Mutating a nanobody against a bacterial deaminase-reductase domain protein

The target is a bacterial protein containing a bifunctional deaminase-reductase C-terminal domain. The site combines a helical stretch with neighboring loops, and mixes aromatic, aliphatic and charged side chains.

Target sequence: MTKLRVDFFTISLDGYGAGPNQSLDNPLGVGGESLHDWFVVTRAFRHMAGQNDGETGIDNDFAERGTKNLGAFIMGRNMFGPPQGGNWVNDTWKGWWGDNPPYHGPVFILTHYPRASITMEGGTTFHFVNDGIHAALKRATEAANGKDIRLAGGVATIRQYLQAGLIDQLHIPISPIILGTGEALFSGIDLLKLGYVVTEHVPTARATHIVLAKRK

Starting nanobody (VHH, 125 residues): QVQLQESGGGLVQAGGSLRLSCAASGRTSIINGMGWFRKAPGKEREFVAAINLRFNLTYYADSVKGRFAFSRDNAKNTVYLQMNSLKPEDTAVYYCVATRALFPLGGDEGQYDYWGQGTQVTVSS

A model of the two together, with the target as the first chain:
Amino acid sequence: MTKLRVDFFTISLDGYGAGPNQSLDNPLGVGGESLHDWFVVTRAFRHMAGQNDGETGIDNDFAERGTKNLGAFIMGRNMFGPPQGGNWVNDTWKGWWGDNPPYHGPVFILTHYPRASITMEGGTTFHFVNDGIHAALKRATEAANGKDIRLAGGVATIRQYLQAGLIDQLHIPISPIILGTGEALFSGIDLLKLGYVVTEHVPTARATHIVLAKRK
Amino acid sequence: QVQLQESGGGLVQAGGSLRLSCAASGRTSIINGMGWFRKAPGKEREFVAAINLRFNLTYYADSVKGRFAFSRDNAKNTVYLQMNSLKPEDTAVYYCVATRALFPLGGDEGQYDYWGQGTQVTVSS
């Protein structure tokens, strides 16, 4: 059965998935780059970046798991970029990864401003959806062809799917930093009432990995 | 809105060293990565090296690993490529590149939004 998964979506120790004021000048928000220190050194990330290096170990094991058995992706406008929002102007922007992004399949982008799909090198196609989270999930489920769907982010998009009870599993690394403000992932959400239990809790030198899954 | 100016090319004997510089000007705050490509006569452009400026992660082509090294001067918006143990096959025009992309893939030319004019490096035997 197709699952909607959040994989390696990092938060700070005080619960923020991005710093404040995300912009083209500060893509992860002020101070938000440090959230990802555990991830960017892994072999999984280095492979996504087209390299043959990177660290193995527990952090990498969690990152690699998050890349397996995926047939489709969902993300918000800000995760695709550029952050200014609004109508699509005459812009050559193709996302944060250049011409050959690491998705290698269909990617559904939630936006109020639809545009034509973009076919990329390496098998990625970006589709722009203005019909809300349920329509995007339906289309992603059909495209996944029995495989899982990664809900890639950002914070606001994950919150929408979470509050709608649509997420089957979340892998949430906790980075040992304090942001103090920014995009709070779980603020105002009662995970126990939504039916989630902790199924894994694994600390490393760089992060603490939490996995949350819905009770059957 | 970003301009790139290379310098430091020239003629050098095999086994020698050169240091390339690339200075960025204009709206440099939107640049998340910088790097170098090279073009030898009769060959396609090829990736040499890149740096992700947000995470300070470097990437090198296999043919230059261990011989070439990045450094940077953030105050001057300048990156440097130290090229050691140069070989005749390193002869090429070297292009500085820059990207708005947060996660450059290194070897894909299409991920680089801005290109310099190039500087000639010639390695004699």
């Amino acid at each position: 059965m197709t699952k909607l998964r959040v994989d390696f979506f990092t938060i700070s120790l005080d619960g923020y998935g991005a710093g404040p004021n995300q912009s083209l000048d500060n893509p992860l928000g002020v101070g938000g780059e440090s959230l990802h220190d555990w991830f960017v050194v892994t072999r999984a990330f280095r492979h996504m970046a087209g390299q043959n290096d990177g660290e193995t170990g527990i952090d990498n094991d969690f990152a690699e798991r998050g890349t397996k058995n995926l047939g489709a992706f969902i993300m918000g406008r800000n995760m695709f970029g550029p952050p200014q929002g609004g109508n699509w102007v005459n812009d050559t922007w193709k996302g944060w990864w250049g011409d050959n992004p690491p998705y290698h399949g269909p990617v559904f982008i939630l936006t109020h401003y639809p545009r034509a799909s973009i076919t990329m090198e390496g098998g990625t196609t970006f589709h722009f959806v203005n019909d809300g989270i349920h329509a995007a999930l339906k289309r992603a489920t059909e495209a996944a062809n029995g495989k899982d769907i990664r809900l890639a982010g950002g914070v606001a998009t994950i919150r929408q799917y979470l509050q709608a009870g649509l997420i089957d599993q979340l892998h949430i690394p906790i980075s040992p930093i304090i942001l103090g403000t920014g995009e709070a992932l779980f603020s105002g959400i009662d995970l126990l009432k939504l039916g989630y239990v902790v199924t894994e809790h694994v600390p490393t030198a760089r992060a603490t990995h939490i996995v949350l899954a819905k009770r059957k | 809105q970003v301009q790139l100016q290379e310098s430091g090319g020239g003629l050098v004997q095999a086994g020698g060293s050169l240091r390339l510089s690339c200075a960025a000007s204009g709206r440099t705050s939107i640049i998340n990565g910088m790097g170098w490509f090279r073009k030898a006569p009769g060959k396609e452009r090829e990736f040499v090296a890149a740096i992700n400026l947000r995470f300070n992660l470097t990437y090198y082509a296999d043919s230059v690993k261990g011989r070439f090294a990045f450094s940077r001067d953030n105050a001057k918006n300048t990156v440097y490529l130290q090229m050691n143990s140069l070989k005749p096959e390193d002869t090429a025009v070297y292009y500085c590149v820059a990207t708005r992309a947060l996660f450059p893939l290194g070897g894909d030319e299409g991920q680089y939004d801005y290109w310099g004019q190039g500087t000639q490096v010639t390695v004699s035997s």

All structures and outcomes here are computed, with no binding measurements behind them. Numbering runs sequentially along each chain, not by an antibody scheme. Every mutation is in one of the nanobody's binding loops (CDRs), and each variant is built on and compared with the working design, the best so far.

1. Q: In CDR3, Arg100 forms a salt bridge with target Asp91 and rests against Trp93. Should the R100S variant bind worse than the working design? A: Yes, it is predicted to bind worse. Serine only grazes target Trp93 and Trp96, and binder Phe103 loses its backbone hydrogen bond to Trp96. Arginine's reach probably helps anchor the loop.

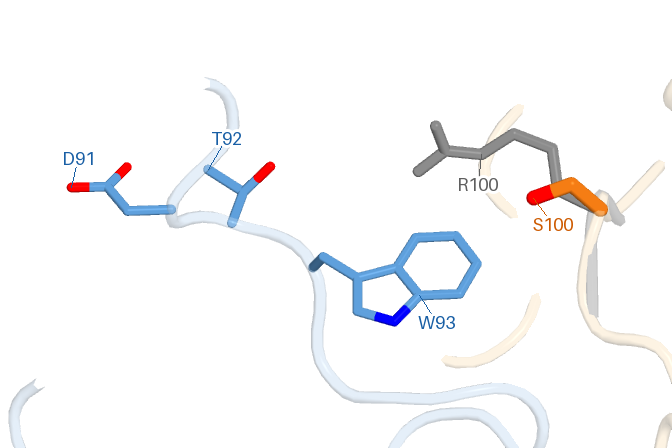
R100S, with the old side chain gray, the new one orange, and target Asp91, Thr92 and Trp93 blue. Each close-up shows one of several predicted models, with close polar atoms joined by dashes; the text follows the consensus of the predictions, so the two can differ.

2. Q: In CDR2, Arg54 bonds to the target's Asp25 backbone and pairs with Glu33, while Phe55 contacts target Leu28, Glu33, His36 and Val40. Which way does affinity move with R54H and F55Y? A: Downward, in the prediction. Histidine scarcely reaches Glu33, and tyrosine keeps only Val40. Either loss could be responsible.

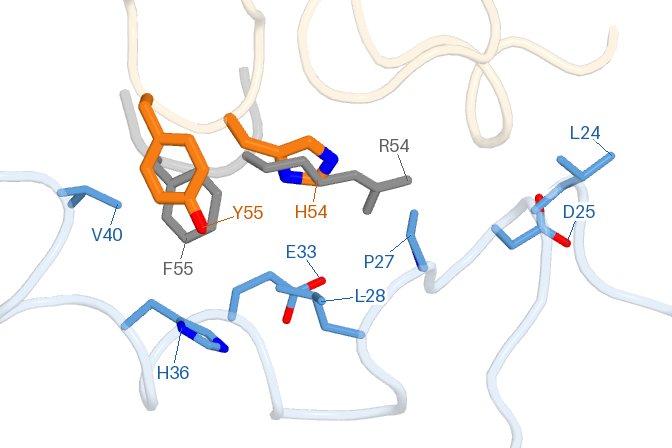
R54H and F55Y with target Asp25, Glu33, His36 and Val40.

3. Q: Do R54Q and F55L, replacing the same residues beside target Glu33, leave less affinity? A: Yes, predicted affinity falls. Glutamine meets target Pro27 instead, and leucine holds only Val40. Losing both the salt bridge and the aromatic face is the likely cost.

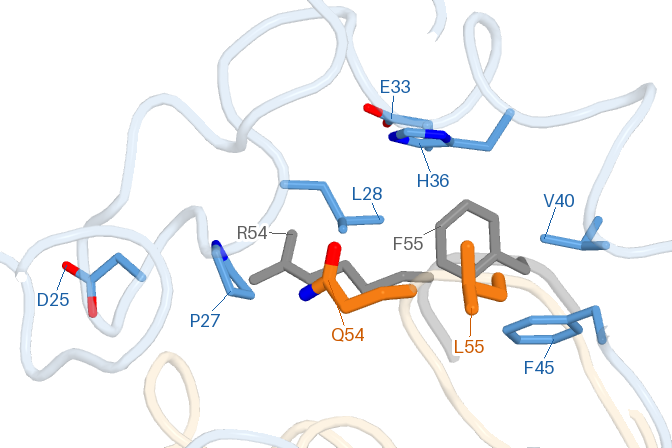
R54Q and F55L with target Pro27, Glu33 and Val40.

4. Q: Tyr59 in CDR2 lies against target Arg46, Ala49 and Gln51. Does Y59F improve recognition? A: Yes, modelled recognition improves, and Y59F is kept. The ring has the same neighbors without its hydroxyl, and binder Gln111 now touches target Gly98. These contacts do not clearly explain the gain.

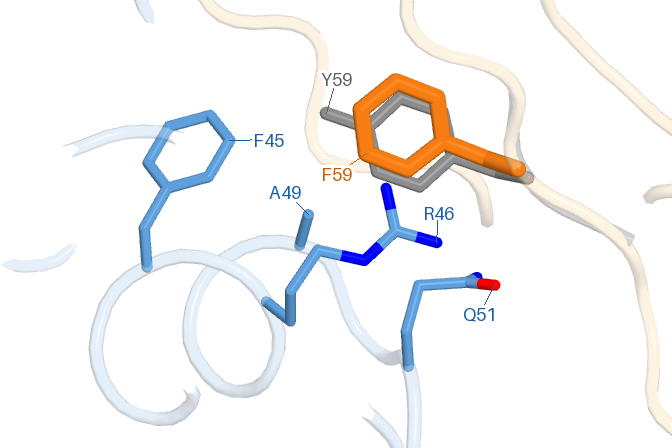
Y59F with target Arg46, Ala49 and Gln51.

5. Q: Phe55 now contacts target Glu33, His36 and Val40, and Phe59 contacts Arg46, Ala49 and Gln51. Should F55Y with F59V bind worse? A: Yes, weaker binding is expected. Tyrosine keeps only Val40, valine keeps only Gln51, and binder Thr58 loses its hydrogen bond to Arg46. CDR2 seems to loosen along the helical stretch.

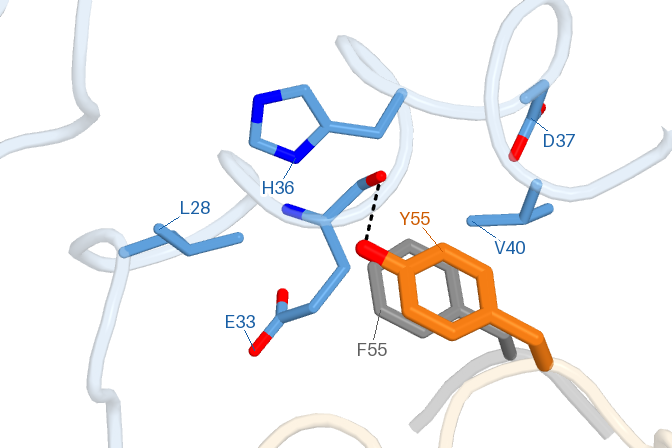
F55Y with target Glu33, His36 and Val40.

6. Q: Gly110 in CDR3 just brushes target Asp99. Where does G110R take affinity? A: Predicted affinity goes down, although arginine contacts Asp99 and forms a salt bridge with target Glu121. The contacts do not explain this; perhaps the loop needs glycine's flexibility.

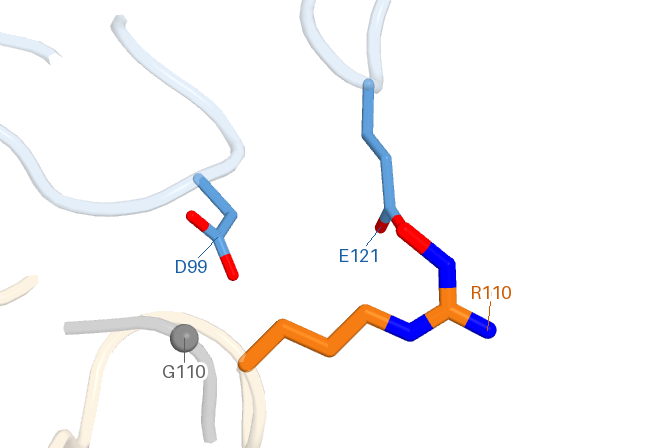
G110R with target Asp99 and Glu121.

7. Q: Ile30 in CDR1 leans on target Leu24, and Gly110 sits near target Asp99. Does the variant with I30T and G110K retain less affinity? A: Yes, it is computed to retain less. Threonine still meets Leu24, while lysine only skims target Asp99 and Glu121. A less hydrophobic partner for Leu24, or the loss of glycine, may be the cause.

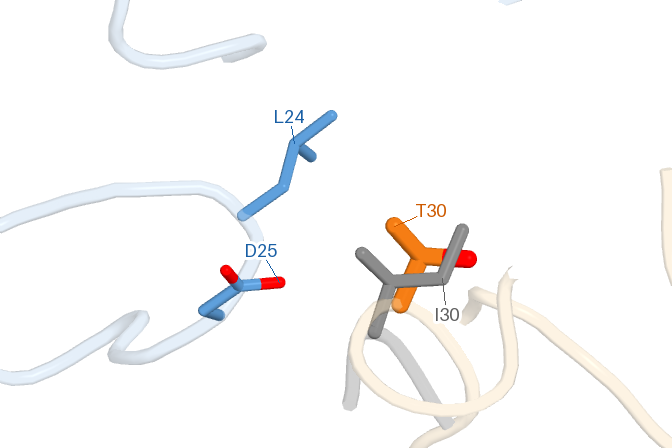
I30T with target Leu24 and Asp25.

8. Q: Phe55 touches target Glu33, His36 and Val40, while Asp108 in CDR3 sits near the similarly charged target Glu121. Do F55W and D108R improve recognition? A: Yes, predicted recognition improves, and both are kept. Tryptophan adds target Leu28 and a hydrogen bond to the Glu33 backbone. Arginine forms salt bridges with target Asp99 and Glu121 and touches Asn100. A broader ring and a switch from repulsion to attraction could both help, but their shares cannot be separated.

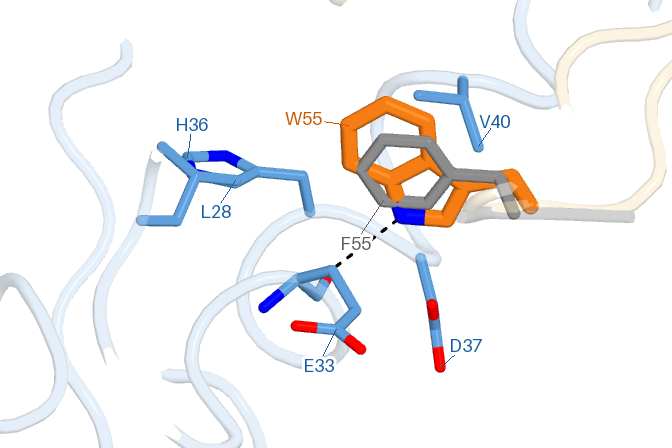
F55W with target Leu28, Glu33, His36 and Val40.

9. Q: Arg108 bridges target Asp99 and Glu121, and Gly110 lies at the edge of target Lys94 and Asp99. Should R108K with G110D bind worse? A: Yes, it is predicted to bind far worse. Lysine keeps the Glu121 salt bridge but trades the one with Asp99 for a backbone hydrogen bond, and CDR2 sheds contacts at target Val40 and Arg46. The new aspartate may also be unwelcome near this acidic patch.

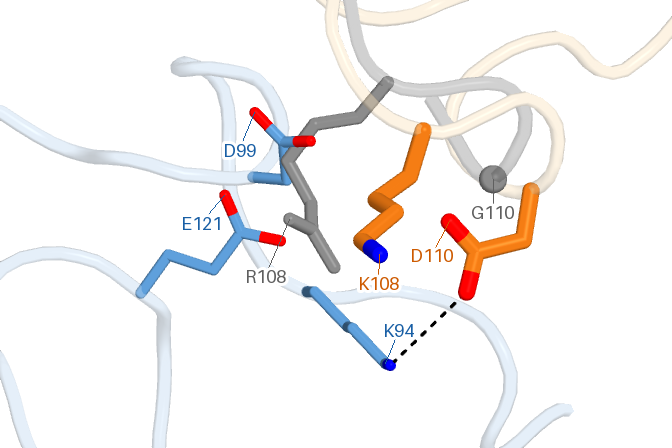
R108K and G110D with target Lys94, Asp99 and Glu121, the old binder overlaid on the new pose.

10. Q: Arg100 currently hydrogen-bonds to target Thr92 and touches Trp93. Phe103, also in CDR3, nestles among target Phe45, Trp96 and Trp97. Which way does affinity move with R100Y and F103I? A: Modelled affinity drops. Tyrosine keeps only Trp93, and isoleucine loses Trp96, backbone hydrogen bond included. This aromatic cluster may prefer a ring at 103.

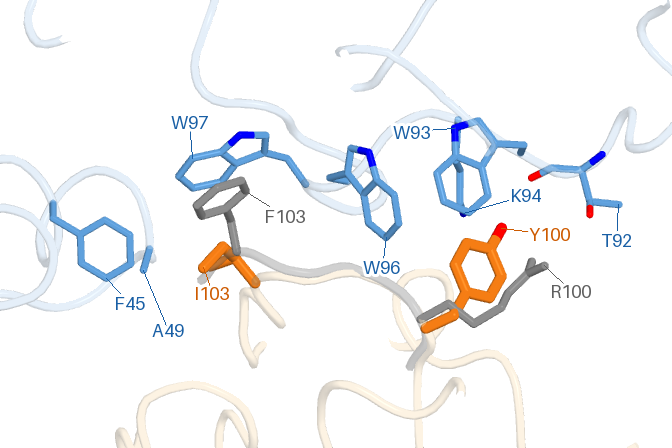
R100Y and F103I with target Phe45, Trp93, Trp96 and Trp97.

11. Q: Arg100 engages target Thr92 and Trp93, and Arg108 spans target Asp99, Asn100 and Glu121. Do R100H and R108N leave less affinity? A: Yes, less is predicted. Histidine retains just Trp93, and asparagine just a hydrogen bond to Glu121. Giving up positive charge against acidic loops probably hurts.

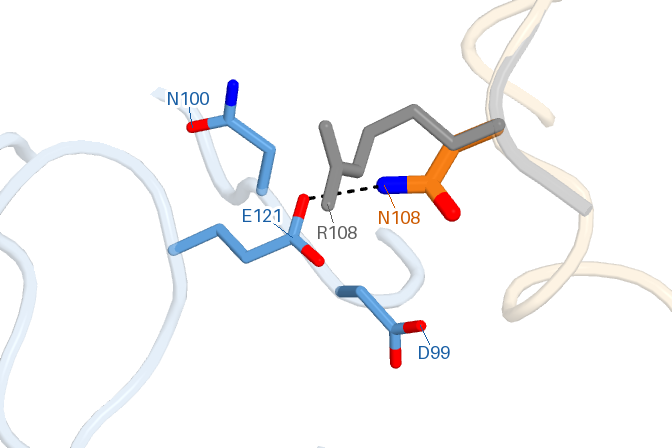
R108N with target Asp99, Asn100 and Glu121.

12. Q: Leu102 in CDR3 fits against target Pro27, Leu28 and Trp96, next to Phe103 in the aromatic cluster. Do L102M and F103M improve recognition? A: No, computed recognition worsens. Met102 preserves leucine's contacts, but Met103 loses its contact and backbone bond with Trp96. That points toward position 103, without isolating it.

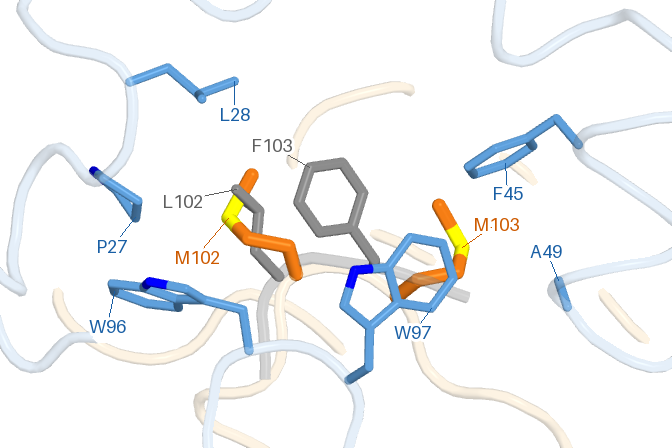
L102M and F103M with target Pro27, Leu28, Phe45 and Trp96.

13. Q: Ala101 in CDR3 lightly skirts the target from Gly95 to Gly98, while Arg108 holds the acidic patch. Should A101N with R108K bind worse? A: Yes, it is expected to. Asparagine gains contact with target Trp96 and Trp97 and bonds to the Gly98 backbone, but lysine hardly reaches Glu121. The lost salt bridges may outweigh those gains.

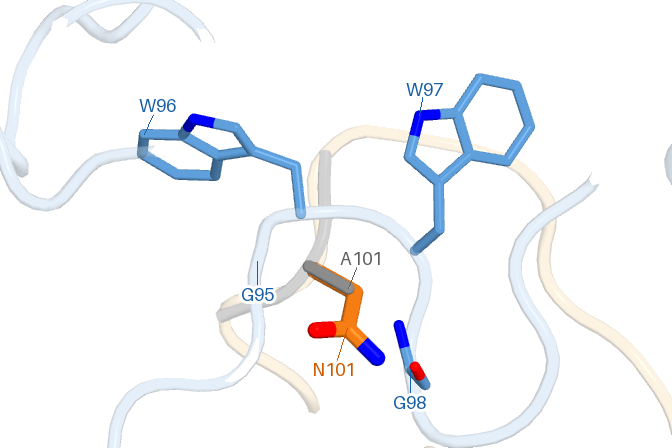
A101N with target Gly95, Trp96, Trp97 and Gly98.

14. Q: Phe59 covers target Arg46, Ala49 and Gln51, and Pro104 in CDR3 meets target Phe45, Ala49 and Trp97. Where do F59A and P104I take affinity? A: Upward, by prediction, and both are kept. Alanine retains only Gln51 and isoleucine only Trp97. However, binder Ala101 settles onto target Trp96, and binder Leu105 reaches Arg46 and makes a backbone hydrogen bond to Gln51. Removing a bulky ring and a rigid proline may let CDR3 reseat.

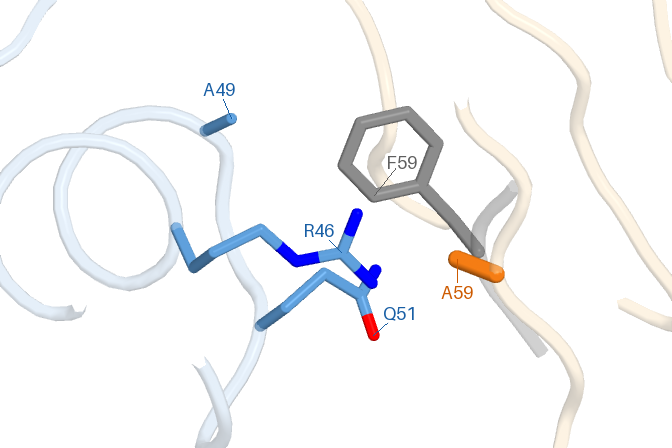
F59A with target Arg46, Ala49 and Gln51.

15. Q: Arg54 bonds to the target's Asp25 backbone, and Leu102 contacts target Pro27, Leu28 and Trp96. Does the variant with R54K and L102A retain less affinity? A: Yes, far less in the prediction. Lysine rests on target Glu33 instead, alanine keeps only Pro27, and binder Arg27 loses its salt bridge to Asp25. Trimming leucine likely leaves a hydrophobic gap, and its backbone bond to Trp96 disappears too.

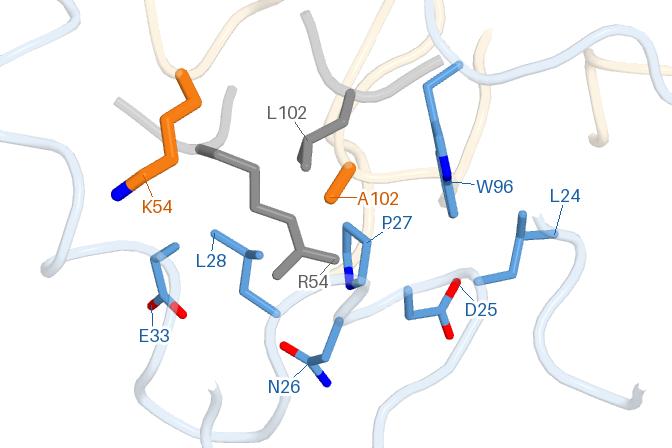
R54K and L102A with target Asp25, Pro27, Glu33 and Trp96.

16. Q: Trp55 lies across target Leu28, Glu33, His36 and Val40, and Leu102 across Pro27, Leu28 and Trp96. Do W55K and L102M improve recognition? A: No, predicted recognition worsens sharply. Methionine again preserves leucine's contacts. Lysine gains a salt bridge with target Asp37 but loses Leu28 and His36, suggesting that charge cannot replace the ring's surface.

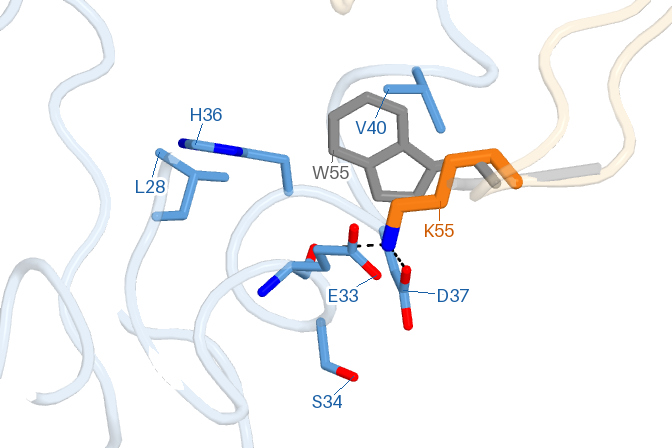
W55K with target Leu28, Glu33, His36, Asp37 and Val40.

17. Q: Trp55 covers that same patch and bonds to the target's Glu33 backbone. Should W55R alone bind worse? A: Yes, modelled binding is far worse. Arginine makes only glancing contact with target Val40. Despite the nearby acids, this spot appears to want a broad aromatic face.

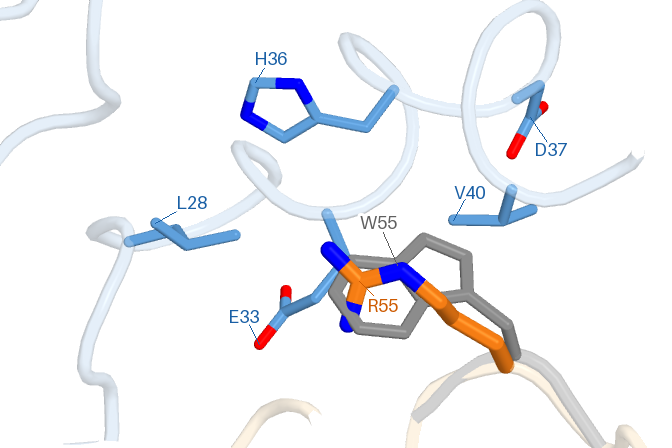
W55R with target Glu33, His36, Asp37 and Val40.

The best design overall is variant 14. It carries F55W, Y59A (by way of Y59F), P104I and D108R, and is predicted to bind far better than the start, with a confidently modelled interface.

Final sequence: QVQLQESGGGLVQAGGSLRLSCAASGRTSIINGMGWFRKAPGKEREFVAAINLRWNLTAYADSVKGRFAFSRDNAKNTVYLQMNSLKPEDTAVYYCVATRALFILGGREGQYDYWGQGTQVTVSS

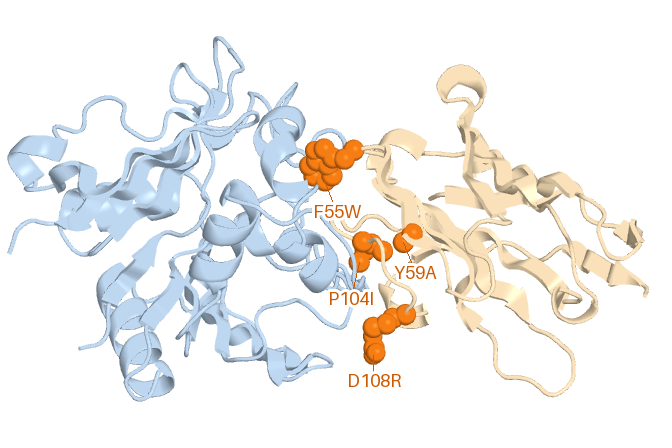
The final complex, with the target pale blue, the binder pale orange and side chains that differ from the start as orange spheres.

The predictions favor a hydrophobic core to the interface: binder Trp55 against target Leu28, His36 and Val40, binder Leu102 between target Pro27, Leu28 and Trp96, and binder Phe103 among target Phe45, Trp96 and Trp97. Both CDR3 residues also pair with the Trp96 backbone.

Around that core, they favor long, positive side chains facing the acidic loops: binder Arg54 at target Asp25, Arg100 at target Asp91 and Trp93, and Arg108 at target Asp99 and Glu121. Binder Ala59 and Ile104 are favored as a pair. Most of these preferences come from double mutations, so they are less certain than those at 55, 100 and 110, which were also changed alone.

The predictions argue against a positive charge at 55, shrinking 102, removing the ring at 103, shortening those arginines or replacing Gly110 with a charged residue. On this target, an extra salt bridge is not enough by itself to improve predicted binding.